# Mutating a minibinder against Regulator of nucleoside diphosphate kinase

Our target is Regulator of nucleoside diphosphate kinase, from Sphingobacteriaceae.

Target sequence: MNHLENQVVLSEEDFDLLTKYVKPTDNKENEMSLAYELGRATVLKKLDVPKDRVRIDARIKIQDVDSTLITALTLVAPENANIKEQKISVITPIGSALIGFKKGDRVEWKMPSGIKRYVILEVD

Starting binder: MSPEEIVRKAREVKRKVRRLVREGKRKELRKASGEVDWLVLLLEMAVEQEKDEKEKRKYRRIYKEYMKFAEKLGKILQ

Predicted starting complex, target first:
């Protein structure tokens, strides 16, 4: 519910890349899915996307609201994922929770042990 | 972090979670659930990126084990 109040904004390039992996939908079957996020996204030209928006290849800092732990990661296209370099695929649960949101947003996403809440602290 | 290091950390966190459950330390258990979720993510990535089919099957088995563990932990914390 809270994450649905946040706008999702993507560049045309990021949107096109993501749709190669997941088809957008407006079906409310699973509102915590990348398909649903893509279906509701505002798609802009790259130069018009605010710099505080999470995009592919961004370095991001997030904070788990409950544990207060801060984690840094780089979101990448699936073919560029690399565990050793902390490059996390955008189509993973955490990547799907973050893509297209902005610094300051609170996001909720279903993780294996339950729904987790994060705050996006930094986007570089 | 290599896949082997991920597995080692996953075992350590599993032992920690079991201890926290026995001791009734719910607040610390909730923090540990974040660690478990992160490790499950890393295990899934290890499966996806592994080129050797024998190793891939090994990591997939471990991934499924920890996915179930995470789900059980979620039920405890409800």
């Amino acid at each position: 519910m809270n994450h649905l109040e946040n706008q999702v904004v993507l560049s045309e390039e990021d949107f096109d890349l993501l749709t190669k992996y997941v088809k957008p939908t407006d079906n409310k079957e699973n509102e915590m899915s990348l398909a649903y996020e893509l279906g509701r996204a505002t798609v802009l030209k790259k130069l018009d996307v605010p710099k505080d928006r999470v995009r592919i290849d961004a370095r991001i800092k997030i904070q788990d609201v409950d544990s207060t732990l801060i984690t840094a990661l780089t979101l990448v296209a699936p073919e560029n994922a690399n565990i050793k370099e902390q490059k996390i695929s955008v189509i993973t649960p955490i990547g799907s929770a973050l893509i297209g949101f902005k610094k300051g947003d609170r996001v909720e996403w279903k993780m294996p042990s339950g729904i987790k809440r994060y705050v996006i602290l930094e986007v570089d | 972090m290599s896949p082997e290091e991920i597995v080692r950390k996953a075992r350590e966190v599993k032992r920690k979670v079991r201890r926290l459950v026995r001791e009734g330390k719910r607040k610390e258990l909730r923090k540990a659930s974040g660690e478990v979720d992160w490790l499950v993510l890393l295990l899934e990535m290890a499966v996806e990126q592994e080129k050797d089919e024998k190793e891939k099957r090994k990591y997939r088995r471990i991934y499924k084990e920890y996915m179930k563990f995470a789900e059980k932990l979620g039920k405890i914390l409800q």

Every structure and every effect we discuss comes from computation, not from experiment.

## G to A at position 34 and A to V at position 46

We begin with two mutations in the binder's second helix, G to A at position 34 and A to V at position 46. The mutant underperforms its parent, the starting design, in silico.

G34 grazes target K116, whereas A34 grazes target D64, S67 and L69, and V46 settles against target I83. Meanwhile, binder S33 loses its hydrogen bond to target K116, and binder L41 moves from target T92 to P93 and M111. The lost bond may matter, but we cannot separate the two mutations, and we keep neither.

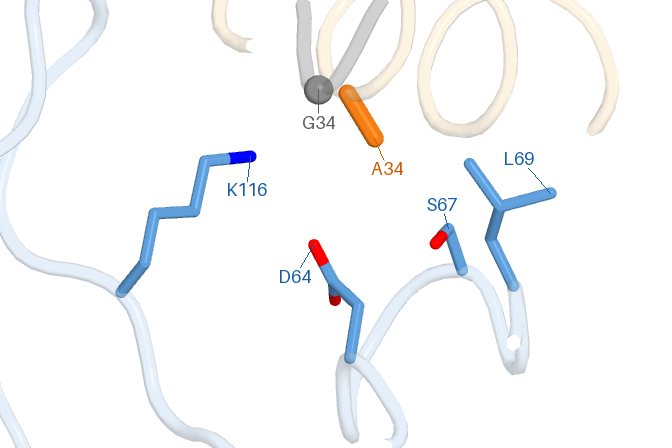
G to A at position 34, with the old residue in gray, the new in orange, and target D64, S67, L69 and K116 in blue. The close-ups each come from a single predicted structure, whose polar contacts are dashed; some don't hold up in repeat predictions, and the text doesn't count them.

## A to V at position 46 and Q to M at position 49

Now A to V at position 46 comes paired with Q to M at position 49. In silico, this pair also underperforms the parent.

Binder Q49 lies against target N82 and I83 and hydrogen-bonds to the backbone of target A81. Methionine keeps only the I83 contact, while position 46 just brushes that residue before and after. Losing the polar link is a plausible cause, though V46 could contribute. The parent stays.

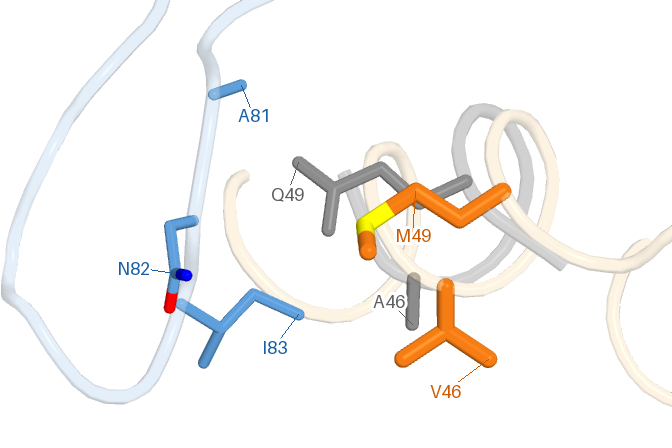
Q to M at position 49 and A to V at position 46, beside target A81, N82 and I83.

## W to M at position 38 and Q to E at position 49

Next, take W to M at position 38 with Q to E at position 49. This mutant outperforms the parent in silico.

M38 makes less contact with target T71 than tryptophan does. E49 stays against target N82 and I83, but the backbone hydrogen bond shifts from A81 to I83. Binder L41 also gains contact with target I88, and binder M45 with target N82. Neither mutation can claim the credit alone, and both go into the new parent.

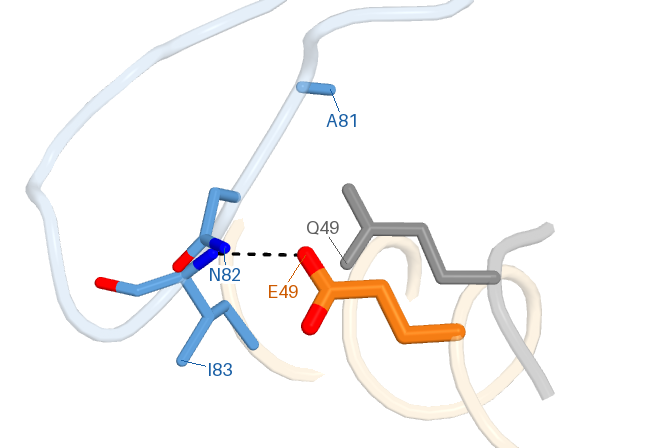
Q to E at position 49, with target A81, N82 and I83.

## E to R at position 49

What about reversing that charge, with E to R at position 49? The mutant underperforms by a wide margin in silico.

Arginine gives up the hydrogen bond and the close fit against the target's N82–I83 loop, and only skims target P78 and A81. Farther away, binder D37 loses its salt bridge to target K116, and binder S33 its backbone hydrogen bond to target S113. The long, positive side chain seems to unsettle the whole pose. We keep E49.

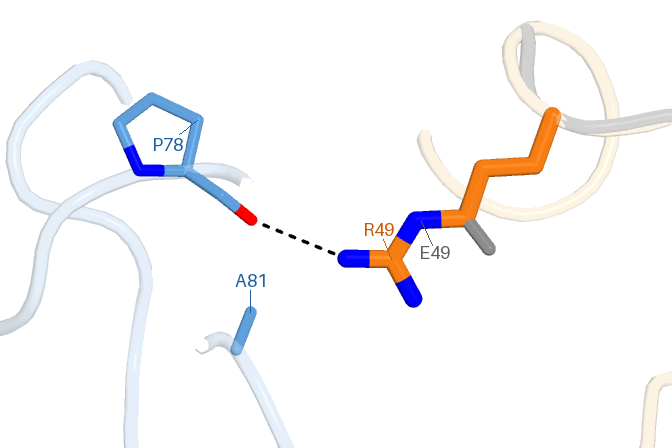
E to R at position 49 near target P78 and A81, with the old binder laid onto the new pose.

## L to V at position 41

In the middle of the second helix, we have L to V at position 41. In silico, valine outperforms leucine.

L41 rests on target I88 and T92, and V41 on T92 and P93. Binder M45 trades target N82 for T92, while binder S33 loses its backbone bond to target S113. One reading is that a shorter hydrophobic side chain lets the helix seat itself better. V41 is carried forward.

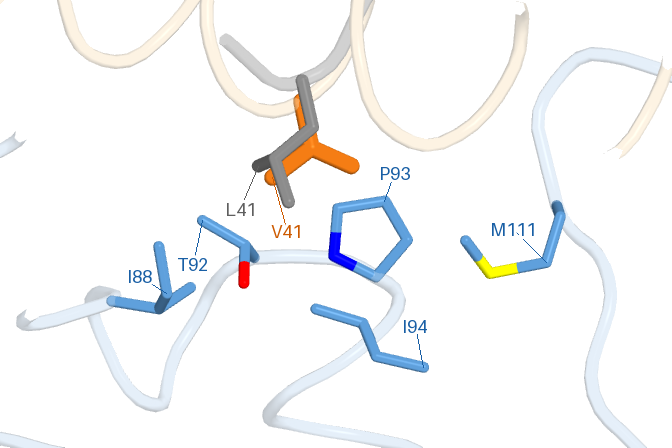
L to V at position 41, among target I88, T92, P93, I94 and M111.

## E to W at position 49

With E to W at position 49, we get a mutant that greatly underperforms the parent in silico.

In this parent, E49 hydrogen-bonds to the backbone of both target N82 and I83. Tryptophan makes neither bond and lies against target K84 instead. Binder P3 picks up target I83, but binder M45 loses target T92. A carboxylate can accept bonds from backbone NH groups, a job that a bulky indole apparently cannot make up for. E49 stays.

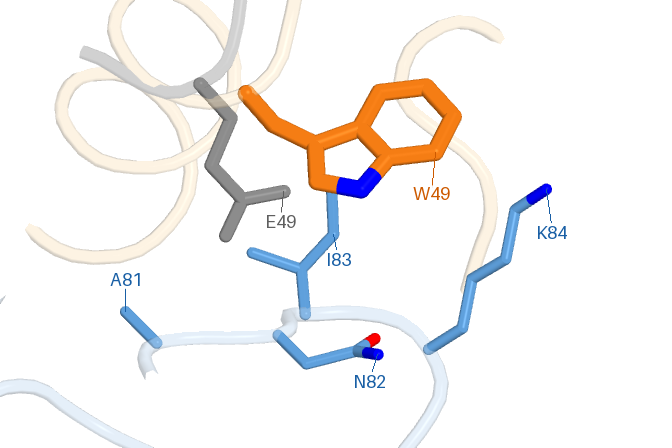
E to W at position 49, beside target A81, N82, I83 and K84.

## E to K at position 44

Here is another charge reversal, E to K at position 44. It performs about like the parent in silico.

Neither side chain has a lasting contact with the target, which probably explains the tolerance. Binder E49 loses its bond to the backbone of target N82, at no evident cost. The mutation is not carried forward.

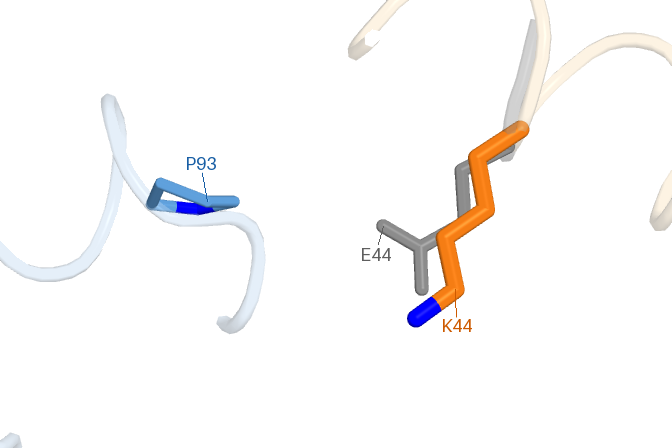
E to K at position 44, shown with target P93.

## D to H at position 37

Consider D to H at position 37. In silico, it underperforms severely.

Look at what the aspartate does: it nestles against target M111, P112 and S113, hydrogen-bonds to both the backbone and side chain of S113, and forms a salt bridge with target K116. Histidine is larger and lacks the negative charge, so it probably cannot sustain that network. The mutant cannot be placed reliably on the target, so its contacts are unknown. We retain D37.

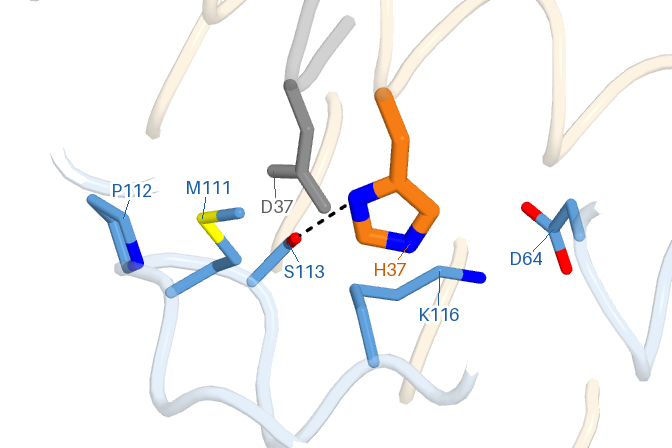
D to H at position 37, with target D64, M111, P112, S113 and K116.

## V to D at position 41

The next mutation is V to D at position 41, and it heavily underperforms the parent in silico.

Valine touches target T92 and P93, while aspartate keeps only P93. The two side chains are similar in size, so chemistry is the likelier problem: a carboxylate pays to shed water, and a proline ring offers no hydrogen bond in return. Valine remains.

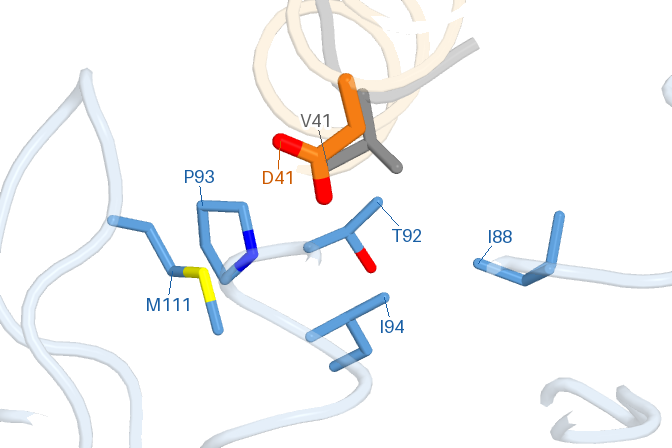
V to D at position 41, among target I88, T92, P93, I94 and M111.

## M to Q at position 45

One helical turn along comes M to Q at position 45. The mutant outperforms its parent in silico.

Methionine lies against target I83, I88 and T92. Glutamine lets go of I83, keeps the other two, and adds hydrogen bonds to the backbone of target K87 and S89. Its amide can both donate and accept, which likely suits the exposed backbone of this strand. This mutant becomes the parent.

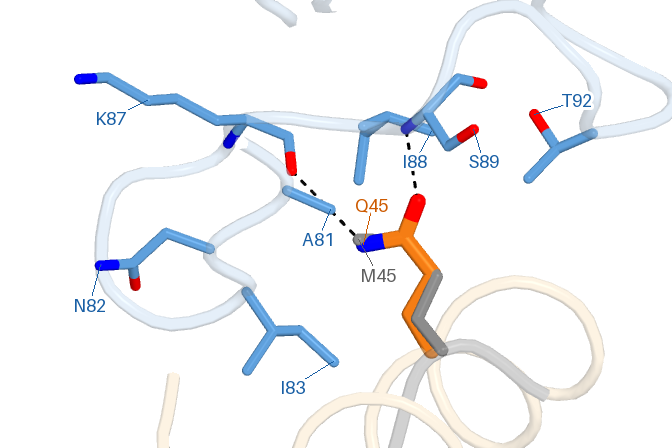
M to Q at position 45, with target residues including I83, K87, I88, S89 and T92.

## L to Y at position 42 and Q to R at position 45

Now we combine L to Y at position 42 with Q to R at position 45. Together they underperform sharply in silico.

Y42 keeps leucine's contact with target I83 and adds I88. R45 abandons the strand's hydrogen bonds and lies on target A81 and I83, and binder E49 loses its bonds to target N82 and I83. Arginine may be intruding on the loop that E49 uses, although this pair cannot assign the blame. Both mutations are dropped.

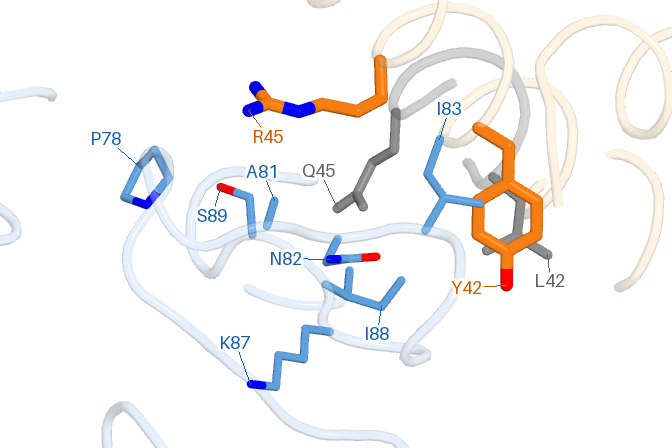
Q to R at position 45 and L to Y at position 42, near target A81, N82, I83, K87, I88 and S89.

## E to K at position 71

Moving to the third helix, we have E to K at position 71. Mutant and parent come out roughly level in silico.

Either side chain only brushes target P112, so the charge here seems to have little to act on. The parent is unchanged.

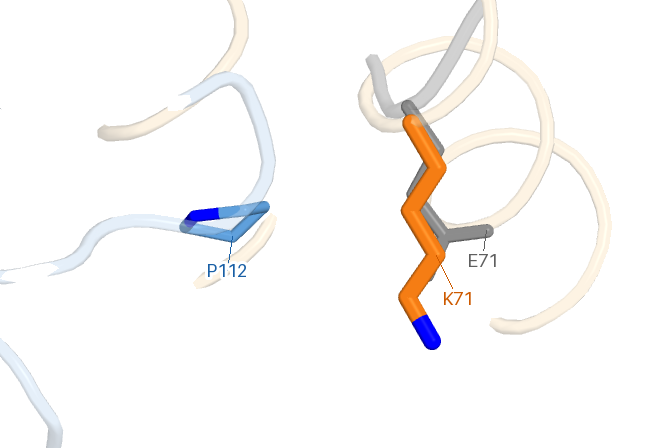
E to K at position 71, beside target P112.

## V to F at position 40

How does V to F at position 40 fare? It underperforms the parent in silico, and the gap is large.

Both residues contact target P112. But notice the neighbours: binder D37 and M67 each lose their contact with that proline, and binder Q45 loses target I88. We can infer that the large ring crowds a spot where valine leaves room for others. We stay with V40.

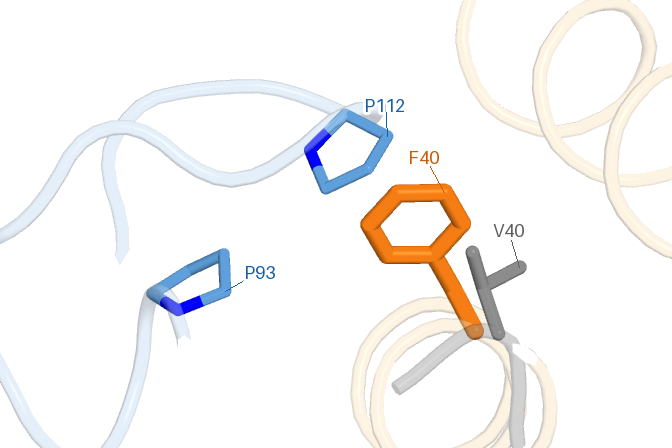
V to F at position 40, with target P93 and P112.

## L to M at position 42

With L to M at position 42, performance in silico is essentially unchanged.

Methionine rests on target I83 just as leucine does, and binder M38 gains a contact with target Y118 that brings no clear benefit. Either medium-sized hydrophobic residue appears adequate, and the parent keeps leucine.

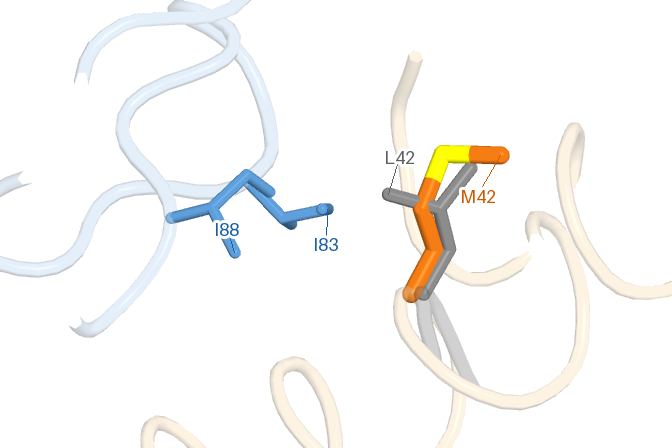
L to M at position 42, next to target I83 and I88.

## M to I at position 1

At the binder's N terminus, we have M to I at position 1. This mutant roughly matches the parent in silico.

Both residues make only glancing contact with target I83 and K84, suggesting a peripheral role. Binder M38 again reaches target Y118 without an evident gain. M1 stays.

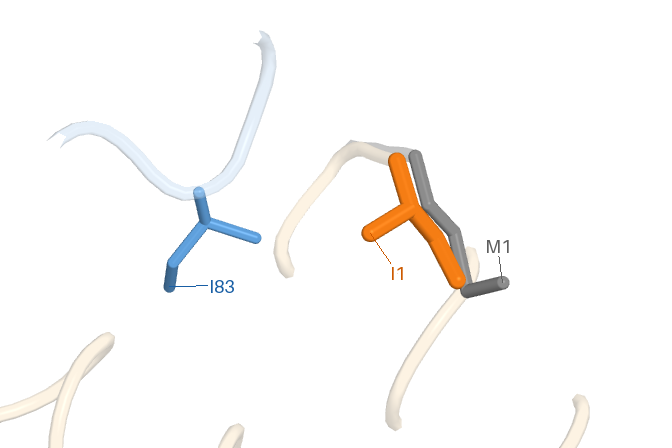
M to I at position 1, near target I83.

## V to L at position 41

V to L at position 41 restores the starting residue, now alongside binder Q45. The reversion underperforms in silico.

In this parent, valine sits on target T92. Leucine instead reaches target P93, I94 and M111. So touching more residues need not help: valine comes out ahead in both backgrounds, perhaps because its compact shape fits better beside T92. We keep it.

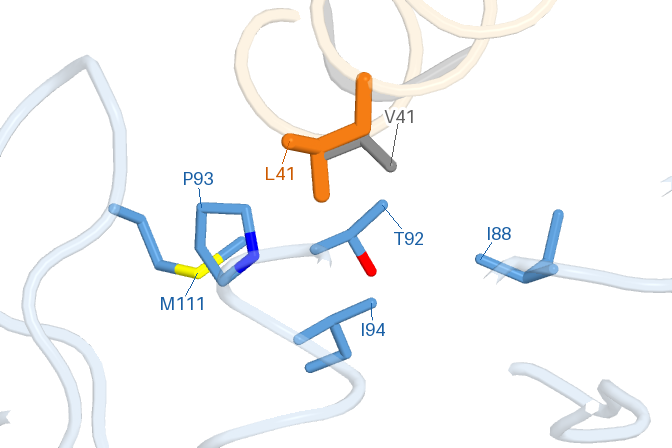
V to L at position 41, among target I88, T92, P93, I94 and M111.

## M to D at position 1 and A to K at position 70

This mutant carries M to D at position 1 and A to K at position 70. In silico, it underperforms dramatically.

Its position on the target is too uncertain for us to read contacts. In the parent, M1 only skims target I83 and K84, while A70 fits against target P112 and S113. A long, charged lysine in that close space is the natural suspect, but neither mutation is tested alone. Neither is kept.

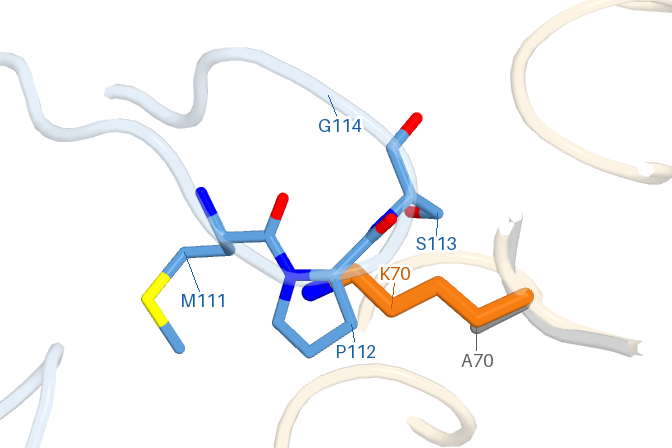
A to K at position 70 near target M111, P112, S113 and G114, with the mutant laid onto the parent's pose.

## Q to L at position 45

Let us turn to Q to L at position 45. Leucine underperforms glutamine in silico.

It contacts target I83 and I88, much as the earlier methionine does, but loses T92 and cannot hydrogen-bond to the backbone of target K87 and S89. That supports the idea that hydrophobic contact alone leaves this site underused. Q45 remains.

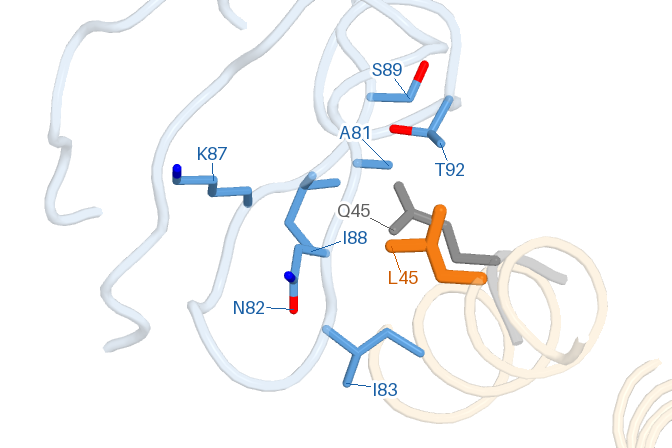
Q to L at position 45, with target residues including I83, K87, I88, S89 and T92.

## Q to R at position 45

Here, Q to R at position 45 appears on its own. The mutant strongly underperforms the parent in silico.

Glutamine's backbone bonds and its fit against target I88 and T92 give way to a complex with no dependable arrangement. Arginine is presumably too long, or unsuitably charged, for this site. It could therefore account for the earlier loss alongside Y42, though that does not clear the tyrosine. We keep Q45.

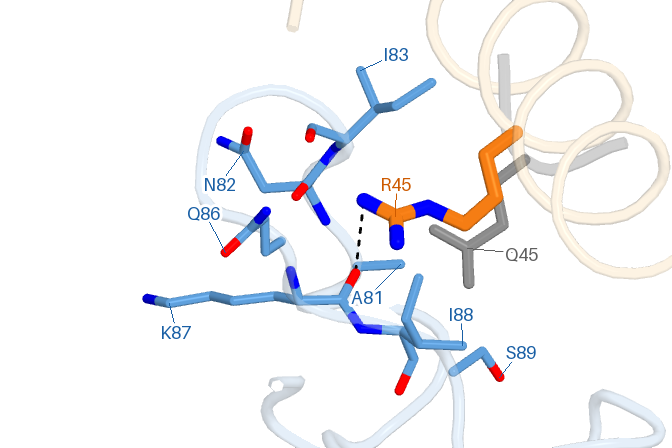
Q to R at position 45, with target residues including I83, Q86, K87, I88 and S89.

## The final design and what the predictions favor

The best design is the mutant that introduces M to Q at position 45. It also inherits W to M at position 38, L to V at position 41 and Q to E at position 49. It far outperforms the starting design in silico, and its interface is predicted with confidence.

Final binder: MSPEEIVRKAREVKRKVRRLVREGKRKELRKASGEVDMLVVLLEQAVEEEKDEKEKRKYRRIYKEYMKFAEKLGKILQ

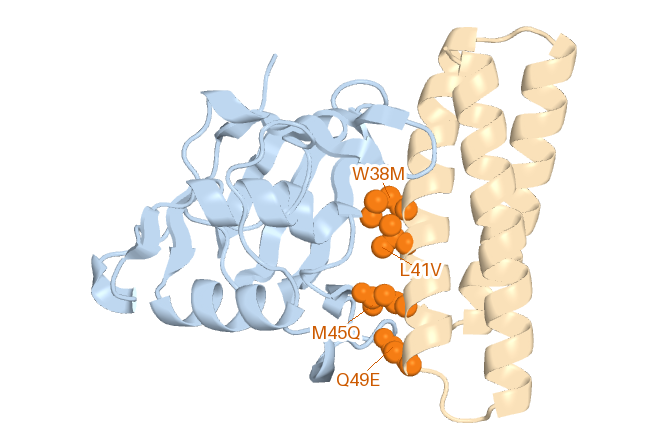
The whole final complex, with the target in pale blue, the binder in pale orange and the side chains that differ from the start as orange spheres.

So what does this target want? The predictions favor a helix with three polar anchors, each reaching the target's backbone. Aspartate at position 37 bonds to target S113 and pairs with K116. Glutamine at position 45 bonds to the target strand at K87 and S89. Glutamate at position 49 bonds to the target loop at N82 and I83.

Around these anchors, they favor modestly sized hydrophobic residues. Binder V40, M67 and A70 gather around target P112, binder V41 sits on target T92, and binder I6 and L42 cover target I83, with methionine serving about as well at position 42. Binder positions 44 and 71 tolerate a charge reversal.

For predicted binding, avoid histidine at position 37, phenylalanine at 40, extra bulk or a negative charge at 41, hydrophobic residues or arginine at 45, and arginine or tryptophan at 49. Treat lysine at position 70 with caution. Above all, the predictions favor side chains that satisfy the target's exposed backbone, with neighbours small enough to let them reach it.